The surface covered by this minibinder, on a Rieske domain-containing protein from Gemmataceae, was a patch of short strands and loops, with exposed hydrophobic side chains, accessible backbone groups and a few charged residues. Every structure here was generated by a model, and the effects on binding were predicted from those interfaces, not measured.

Target sequence: MNLAISPTRMVSVRVCRVDELPIGLGRAFEIGGQSVAIFRTRSERIFALANRCPHKGGPLADGMLAGESVVCPMHSFRFDPQDGACDQPGICAVTTYPVDVVADEVFVQMPQE

Starting binder: GPRYFRISFPLEKPDPATPADIRQMRKVLANYEVEEMLQKDGVAYVTVLDVKEGDVFPEGVEVEEIEN

Computed backbone of the complex, before any changes:
């Protein structure tokens, strides 16, 4: 007998307007009890990551973009904003969250529960 | 095409960068497109595009043009 597993529900949370995000730098938001780092690229892509570097817990929102990578300000480790992968061997990926932009408003998709 | 520059930020401590060093770097780097960053021997080396003649940098911060 297998227990039924309900799919994780995602809740769309309005965070800010796009023009409140600095280009190339991160900004921290508290969303559903989680600290989330949000970045805006020069090509106007918006990425959201957990605001905790898996290496030593550094705040990724205090970092910046270098090309297509999020750079942790403490040791300059790089994280791919698409999947959270680190450029250093042995470092766990950082959690990423889907982002939607609707009418210049930024929405982050957070797991419910 | 774009011209590449290296900005060198001396760090108060070699590991990890302090909050004051991070604030200084963010303030300077907000003006440039950043392509690369690494830390070595107490210095943060940041590759940026298109530094202009006359741009001003904090004391101790060095800038040099580099090849891509």
């Amino acid at each position: 007998m297998n227990l039924a597993i309900s799919p994780t529900r995602m809740v769309s949370v309005r965070v800010c307007r796009v023009d409140e995000l600095p280009i190339g730098l991160g900004r921290a938001f508290e969303i559903g009890g989680q600290s989330v780092a949000i970045f805006r690229t020069r090509s106007e892509r918006i990425f959201a990551l957990a605001n905790r570097c898996p290496h030593k817990g550094g705040p990724l929102a205090d970092g910046m973009l270098a090309g297509e990578s999020v750079v942790c300000p403490m040791h300059s480790f790089r994280f791919d904003p698409q999947d959270g992968a680190c450029d250093q061997p042995g470092i766990c990926a950082v959690t990423t969250y889907p982002v939607d932009v609707v009418a210049d408003e930024v929405f982050v998709q957070m797991p419910q529960e | 095409g774009p011209r590449y520059f290296r900005i060198s930020f001396p760090l108060e401590k070699p590991d990890p960068a302090t909050p004051a060093d991070i604030r200084q770097m963010r303030k300077v780097l907000a003006n440039y497109e950043v392509e690369e960053m690494l830390q070595k021997d107490g210095v943060a080396y940041v590759t940026v595009l298109d530094v202009k003649e006359g741009d001003v940098f904090p004391e101790g911060v060095e800038v040099e043009e580099i090849e891509n």

The binder met this patch with its first helix, its second strand and nearby loops. All mutations below were in the binder, and each trial was built on, and compared with, the best design so far.

In trial 1, Glu33Tyr/Met37Glu/Gln39Leu made binding far less likely by the model, which could no longer place the binder confidently. Glu33 had formed a salt bridge with the target's Arg42, Met37 had rested on its Met64 and Val71, and Gln39 had hydrogen-bonded to its Ser76 and Met74 backbone. Putting a carboxylate against hydrophobic side chains was plausibly costly, though the three effects could not be separated.

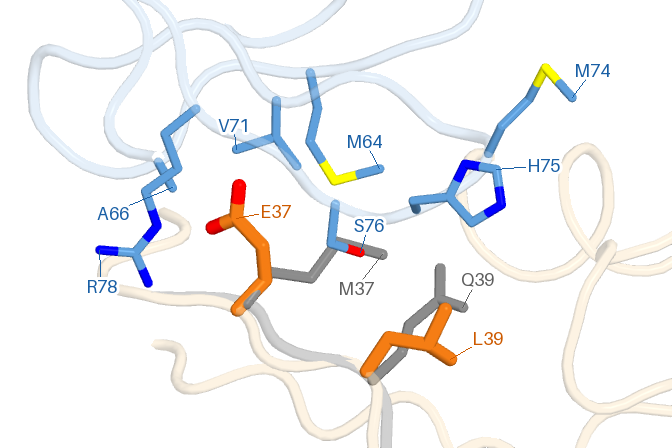
Met37Glu/Gln39Leu laid onto the earlier pose near target Met64, Val71 and Ser76, with old side chains gray, new ones orange and target residues blue. Here and below, any dashes link polar atoms that lie close in one sampled model; only those that persist from model to model count as bonds in the text.

Trial 2 tested Val34Asp alone, and the predicted chance of binding fell sharply, with no reliable pose. Valine had packed against the target's Ala66 while its backbone hydrogen-bonded to target Gly67. Aspartate has the same backbone groups, so the likely problem was a charge in a snug, nonpolar spot.

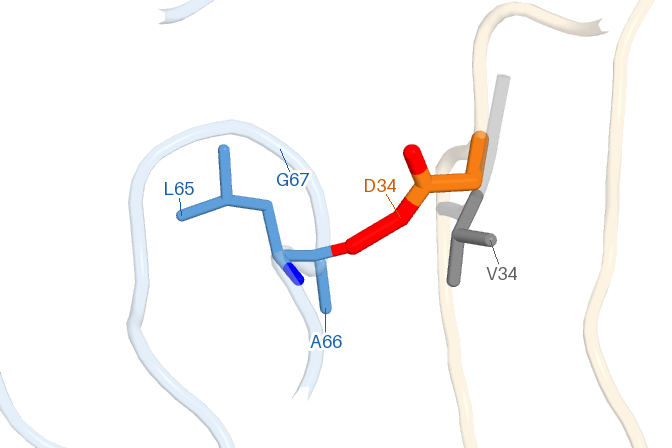
Val34Asp beside target Leu65, Ala66 and Gly67.

Asp15Asn/Arg26Leu/Glu35Phe, in trial 3, was also much less likely to bind, and the model settled on no pose. Arg26, on the helix, had lain against the target's Leu25 and Asp62 and hydrogen-bonded to the backbone of its Gly26, Ala61, Asp62 and Gly63. Leucine's side chain cannot donate hydrogen bonds, making it the main suspect, although Asp15 had also bonded to target His75.

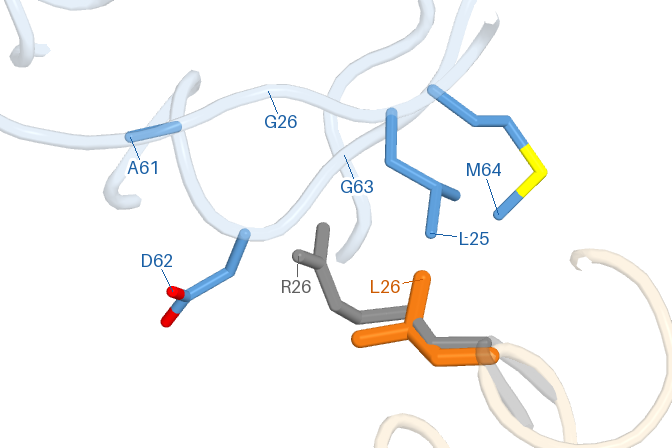
Arg26Leu laid onto the earlier pose, near target Leu25, Gly26 and Ala61 to Met64.

With Pro16Ala/Ile22Leu/Ala30Pro in trial 4, the model rated binding less likely and left the placement uncertain. Pro16 had packed on the target's Met74 and His75, and Ile22 on its Pro73, whereas Ala30 only grazed its Leu25. Altered packing or a proline just past the helix could have been responsible.

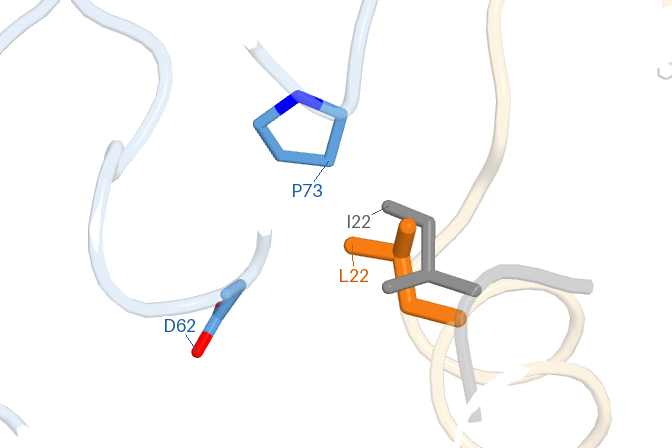
Ile22Leu near target Asp62 and Pro73.

Trial 5, Ala17Met/Ile22Leu, lowered the modelled likelihood of binding and gave no dependable pose. Ala17, in a loop, had made a backbone-to-backbone hydrogen bond with the target's Met74. Methionine may have crowded that approach, or leucine's different branching may have fitted target Pro73 poorly.

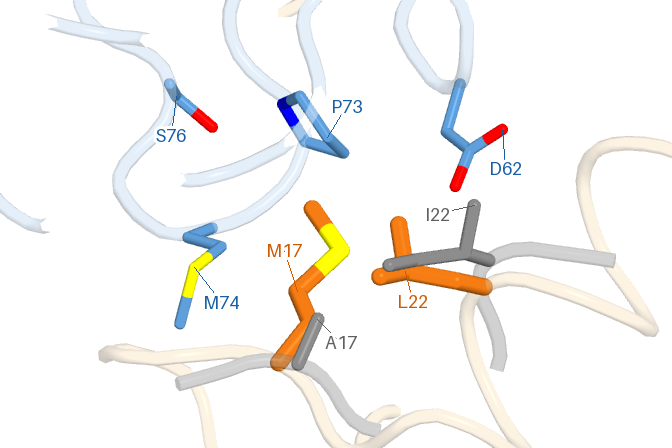
Ala17Met/Ile22Leu near target Pro73, Met74 and Ser76.

Trial 6 combined Asp15Asn/Ala17Phe/Met37Gln and came out far less likely to bind, by the model. There was no trustworthy pose to inspect, but the mutations put a bulky ring into the loop and a polar amide where methionine had covered the target's Met64 and Val71. The latter echoed the loss of hydrophobic character in trial 1.

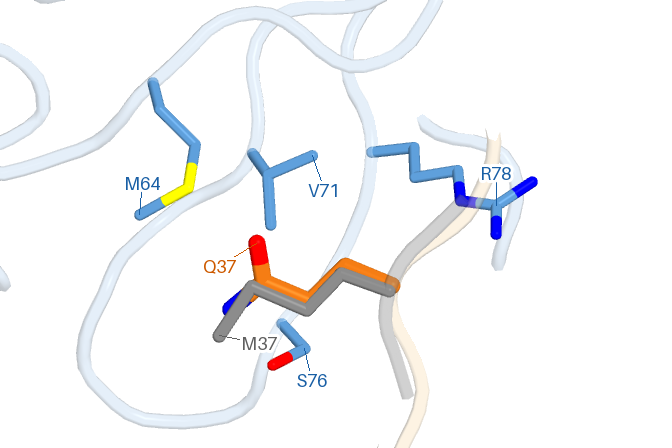
Met37Gln laid onto the earlier pose, near target Met64, Val71, Ser76 and Arg78.

For Arg26Tyr/Ala30His/Gln39Asp, trial 7, predicted binding became less likely and the pose was again unresolved. Tyrosine could hardly reproduce arginine's fan of hydrogen bonds. Aspartate is shorter than glutamine and lacks its donor group, so it probably could not keep the bond to the target's Met74 backbone.

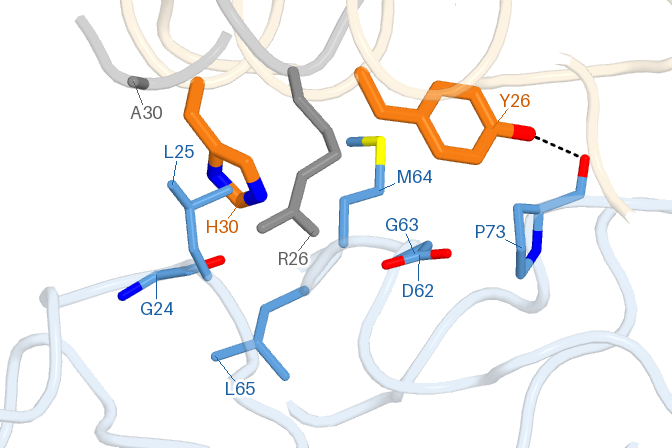
Arg26Tyr/Ala30His near target Leu25, Asp62, Gly63 and Met64.

Trial 8 introduced Pro16His/Ala17Pro/Leu38Gln, which the model judged more likely to bind, and all three mutations were carried forward. Pro17 packed on the target's Pro73 and Met74 in place of alanine's backbone bond, while His16 kept only the Met74 contact. Gln38, like the leucine before it, merely brushed target Ser76. Elsewhere, binder Val34 gained packing on target Met64, and binder Asp15 lost its bond to target His75. Proline may have stiffened the loop while adding nonpolar contact, but it was not tested alone.

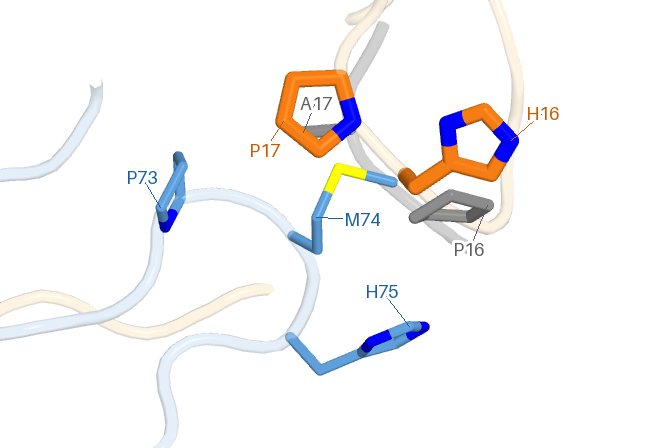
Pro16His/Ala17Pro beside target Pro73, Met74 and His75.

In trial 9, Arg26His/Val34Ala/Glu36Ile left the binder less likely to bind by the model, and without a convincing pose. Histidine has less reach than arginine, alanine offered less surface to the target's Met64 and Ala66, and isoleucine could not keep Glu36's salt bridge to target Arg78. Any of these could have contributed.

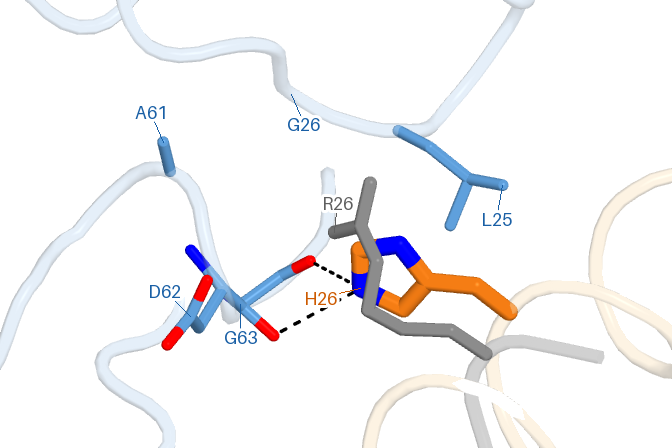
Arg26His near target Leu25, Gly26, Ala61, Asp62 and Gly63.

Arg26His/Tyr32Arg/Met37Leu reduced the predicted likelihood of binding in trial 10, although a pose survived. His26 still bonded to the backbone of the target's Asp62 and Gly63, but not to its Gly26 or Ala61. Arg32 lacked tyrosine's backbone bond to target Arg42, while Leu37 preserved the packing on target Met64 and Val71. Binder Asn31 gained bonds to target Ile23 and Arg42, but binder Pro17, Ile22 and Gln39 lost contacts with target Pro73 or Met74. The interface seemed to have tightened at one end and loosened at the other.

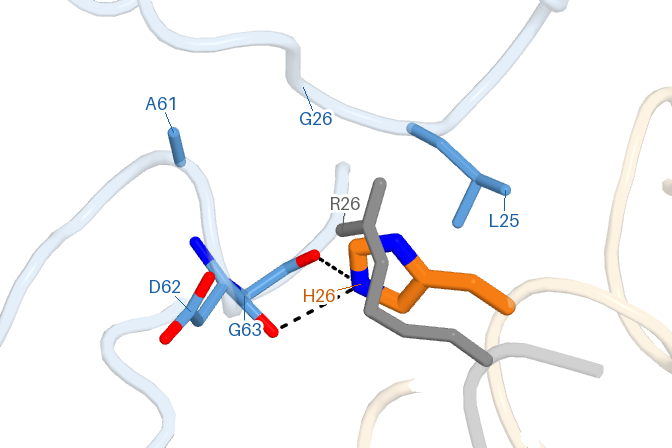
Arg26His beside target Leu25, Gly26 and Ala61 to Gly63.

Trial 11, Glu35Ile/Val43Ile/Thr47Arg, raised the modelled chance of binding and became the best design so far. Position 35 only skimmed the target's Ala66, Gly67 and Arg78 before and after, and positions 43 and 47, on the third strand, had no lasting target contact. The contacts did not explain the gain, though isoleucine's preference for strands may have steadied the fold.

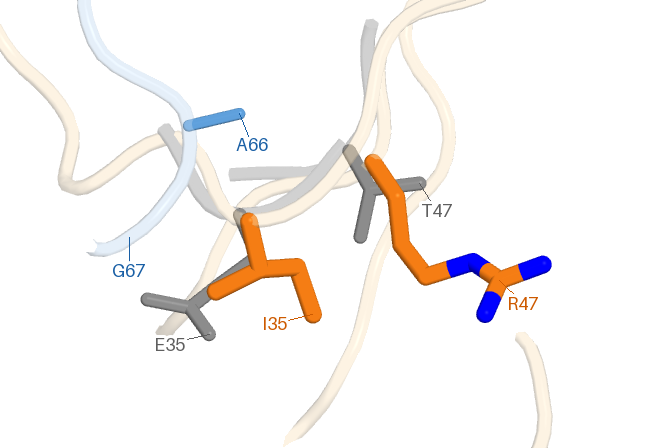
Glu35Ile/Thr47Arg with target Ala66 and Gly67.

Trial 12 tried Ile35Val/Gln38Val/Gln39Leu, which was about as likely to bind by the model and was not kept. Positions 35 and 38 stayed peripheral. Gln39 had been hydrogen-bonding to the target's Ser76 and the backbone of its Pro73 and Met74. Leucine instead packed on that methionine and bonded to the serine through its own backbone. Packing apparently could substitute here, which suggested that Gln39Leu was not the main problem in trial 1.

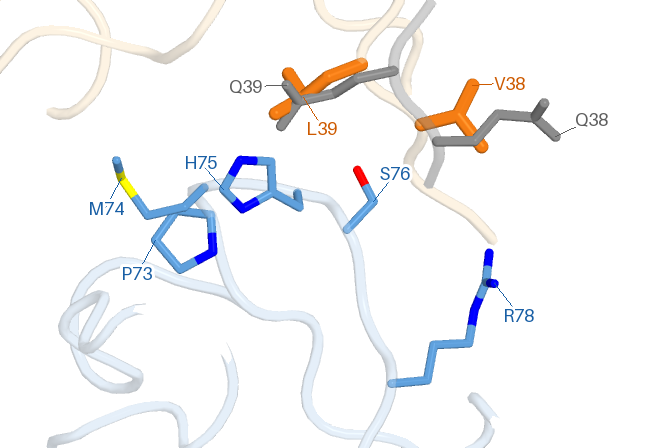
Gln38Val/Gln39Leu near target Pro73, Met74, His75, Ser76 and Arg78.

Arg26Lys/Tyr32Leu/Glu33Tyr made trial 13 far less likely to bind in the model, with no credible placement. Lysine kept the positive charge but lacked arginine's broad, flat guanidinium group, which can bridge several backbone oxygens. Tyr33 also gave up the salt bridge to the target's Arg42, so lysine could not take all the blame.

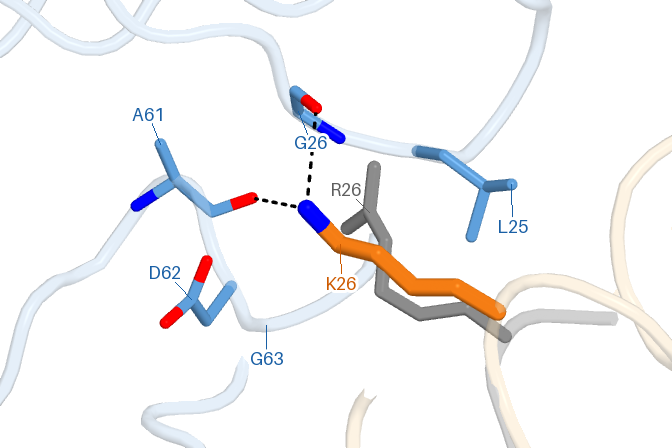
Arg26Lys near target Leu25, Gly26, Ala61, Asp62 and Gly63.

Gln38Thr, alone in trial 14, left the predicted likelihood of binding essentially unchanged and was set aside. Both side chains made only glancing contact with the target's Ser76, consistent with a permissive position.

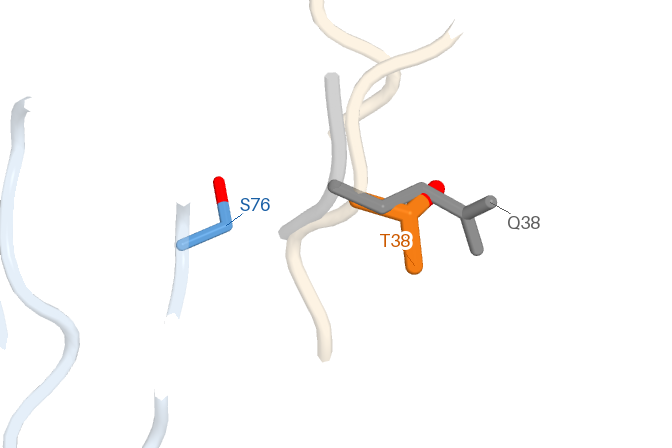
Gln38Thr beside target Ser76.

In trial 15, Asp21Glu made binding more likely by the model and was retained. Neither residue touched the target consistently, so the contacts offered no explanation. Glutamate generally suits a helix better than aspartate, and may have supported the helix carrying the binder's Ile22 and Arg26.

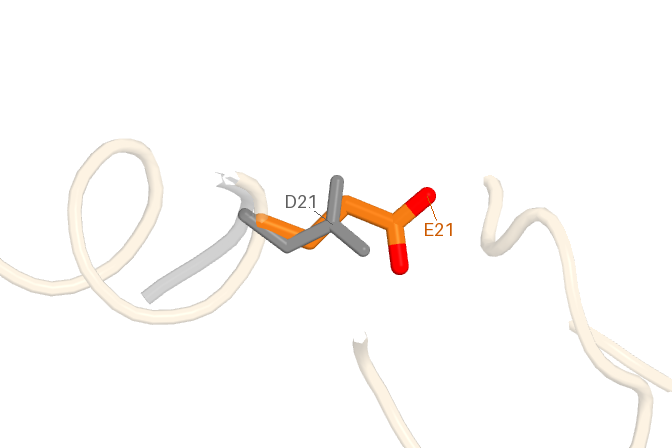
Asp21Glu, with no target residue close enough to be drawn.

Trial 16, Leu29Ala/Tyr32Lys, was more likely to bind according to the model, and both mutations were kept. The smaller Ala29 still packed on the target's Met64. Tyr32 had by then been only grazing target Arg42, and Lys32 restored the backbone bond to it. The binder's Asp15, Met25 and Val34 gained contacts with target His75, Pro73 and Met64, respectively, while binder Pro17 lost target Pro73 and binder Arg26 lost its bond to target Asp62. Trimming position 29 may have let the helix settle differently, but neither mutation was isolated.

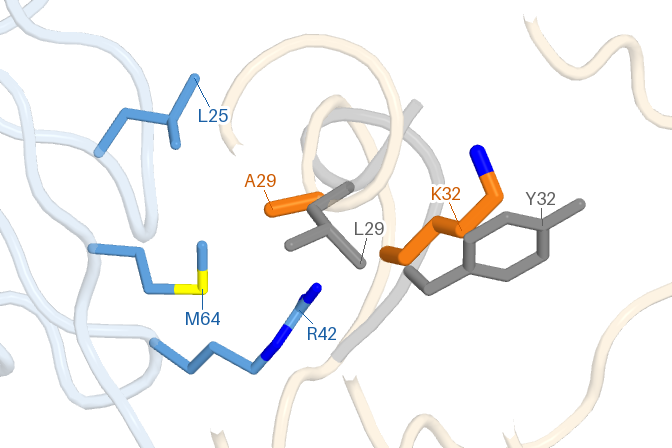
Leu29Ala/Tyr32Lys near target Leu25, Arg42 and Met64.

That design was the best overall, with a confidently modelled interface and a far higher predicted likelihood of binding than the start. It carried Pro16His/Ala17Pro/Asp21Glu/Leu29Ala/Tyr32Lys/Glu35Ile/Leu38Gln/Val43Ile/Thr47Arg.

Final binder: GPRYFRISFPLEKPDHPTPAEIRQMRKVAANKEVIEMQQKDGIAYVRVLDVKEGDVFPEGVEVEEIEN

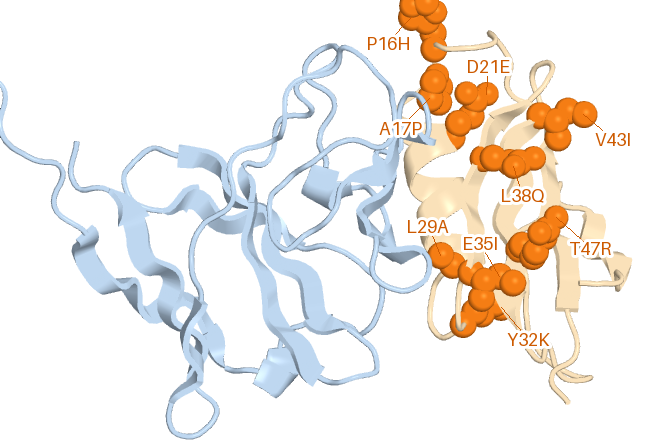
The final complex, with the target pale blue, the binder pale orange and side chains that differ from the start as orange spheres.

For this target, the predictions favored arginine at binder position 26, hydrogen-bonding to the backbone of target Gly26, Ala61 and Gly63. Every replacement fared worse, though always alongside other mutations. They also favored nonpolar cover for the target's Met64, Ala66 and Val71 from binder Ala29, Val34 and Met37, and for its Pro73 and Met74 from binder Pro17, Ile22 and Met25.

At the edges, the favored binder kept Glu33 against target Arg42 and made backbone bonds from positions 15, 32 and 34 to target His75, Arg42 and Gly67. Binder position 39 accepted glutamine or leucine, position 38 was flexible in its requirements, and a helix-friendly glutamate helped at 21. The clearest thing to avoid was aspartate at 34, followed, on combined evidence only, by polar residues at 37, bulky ones at 17 and the loss of Arg26 or Glu33.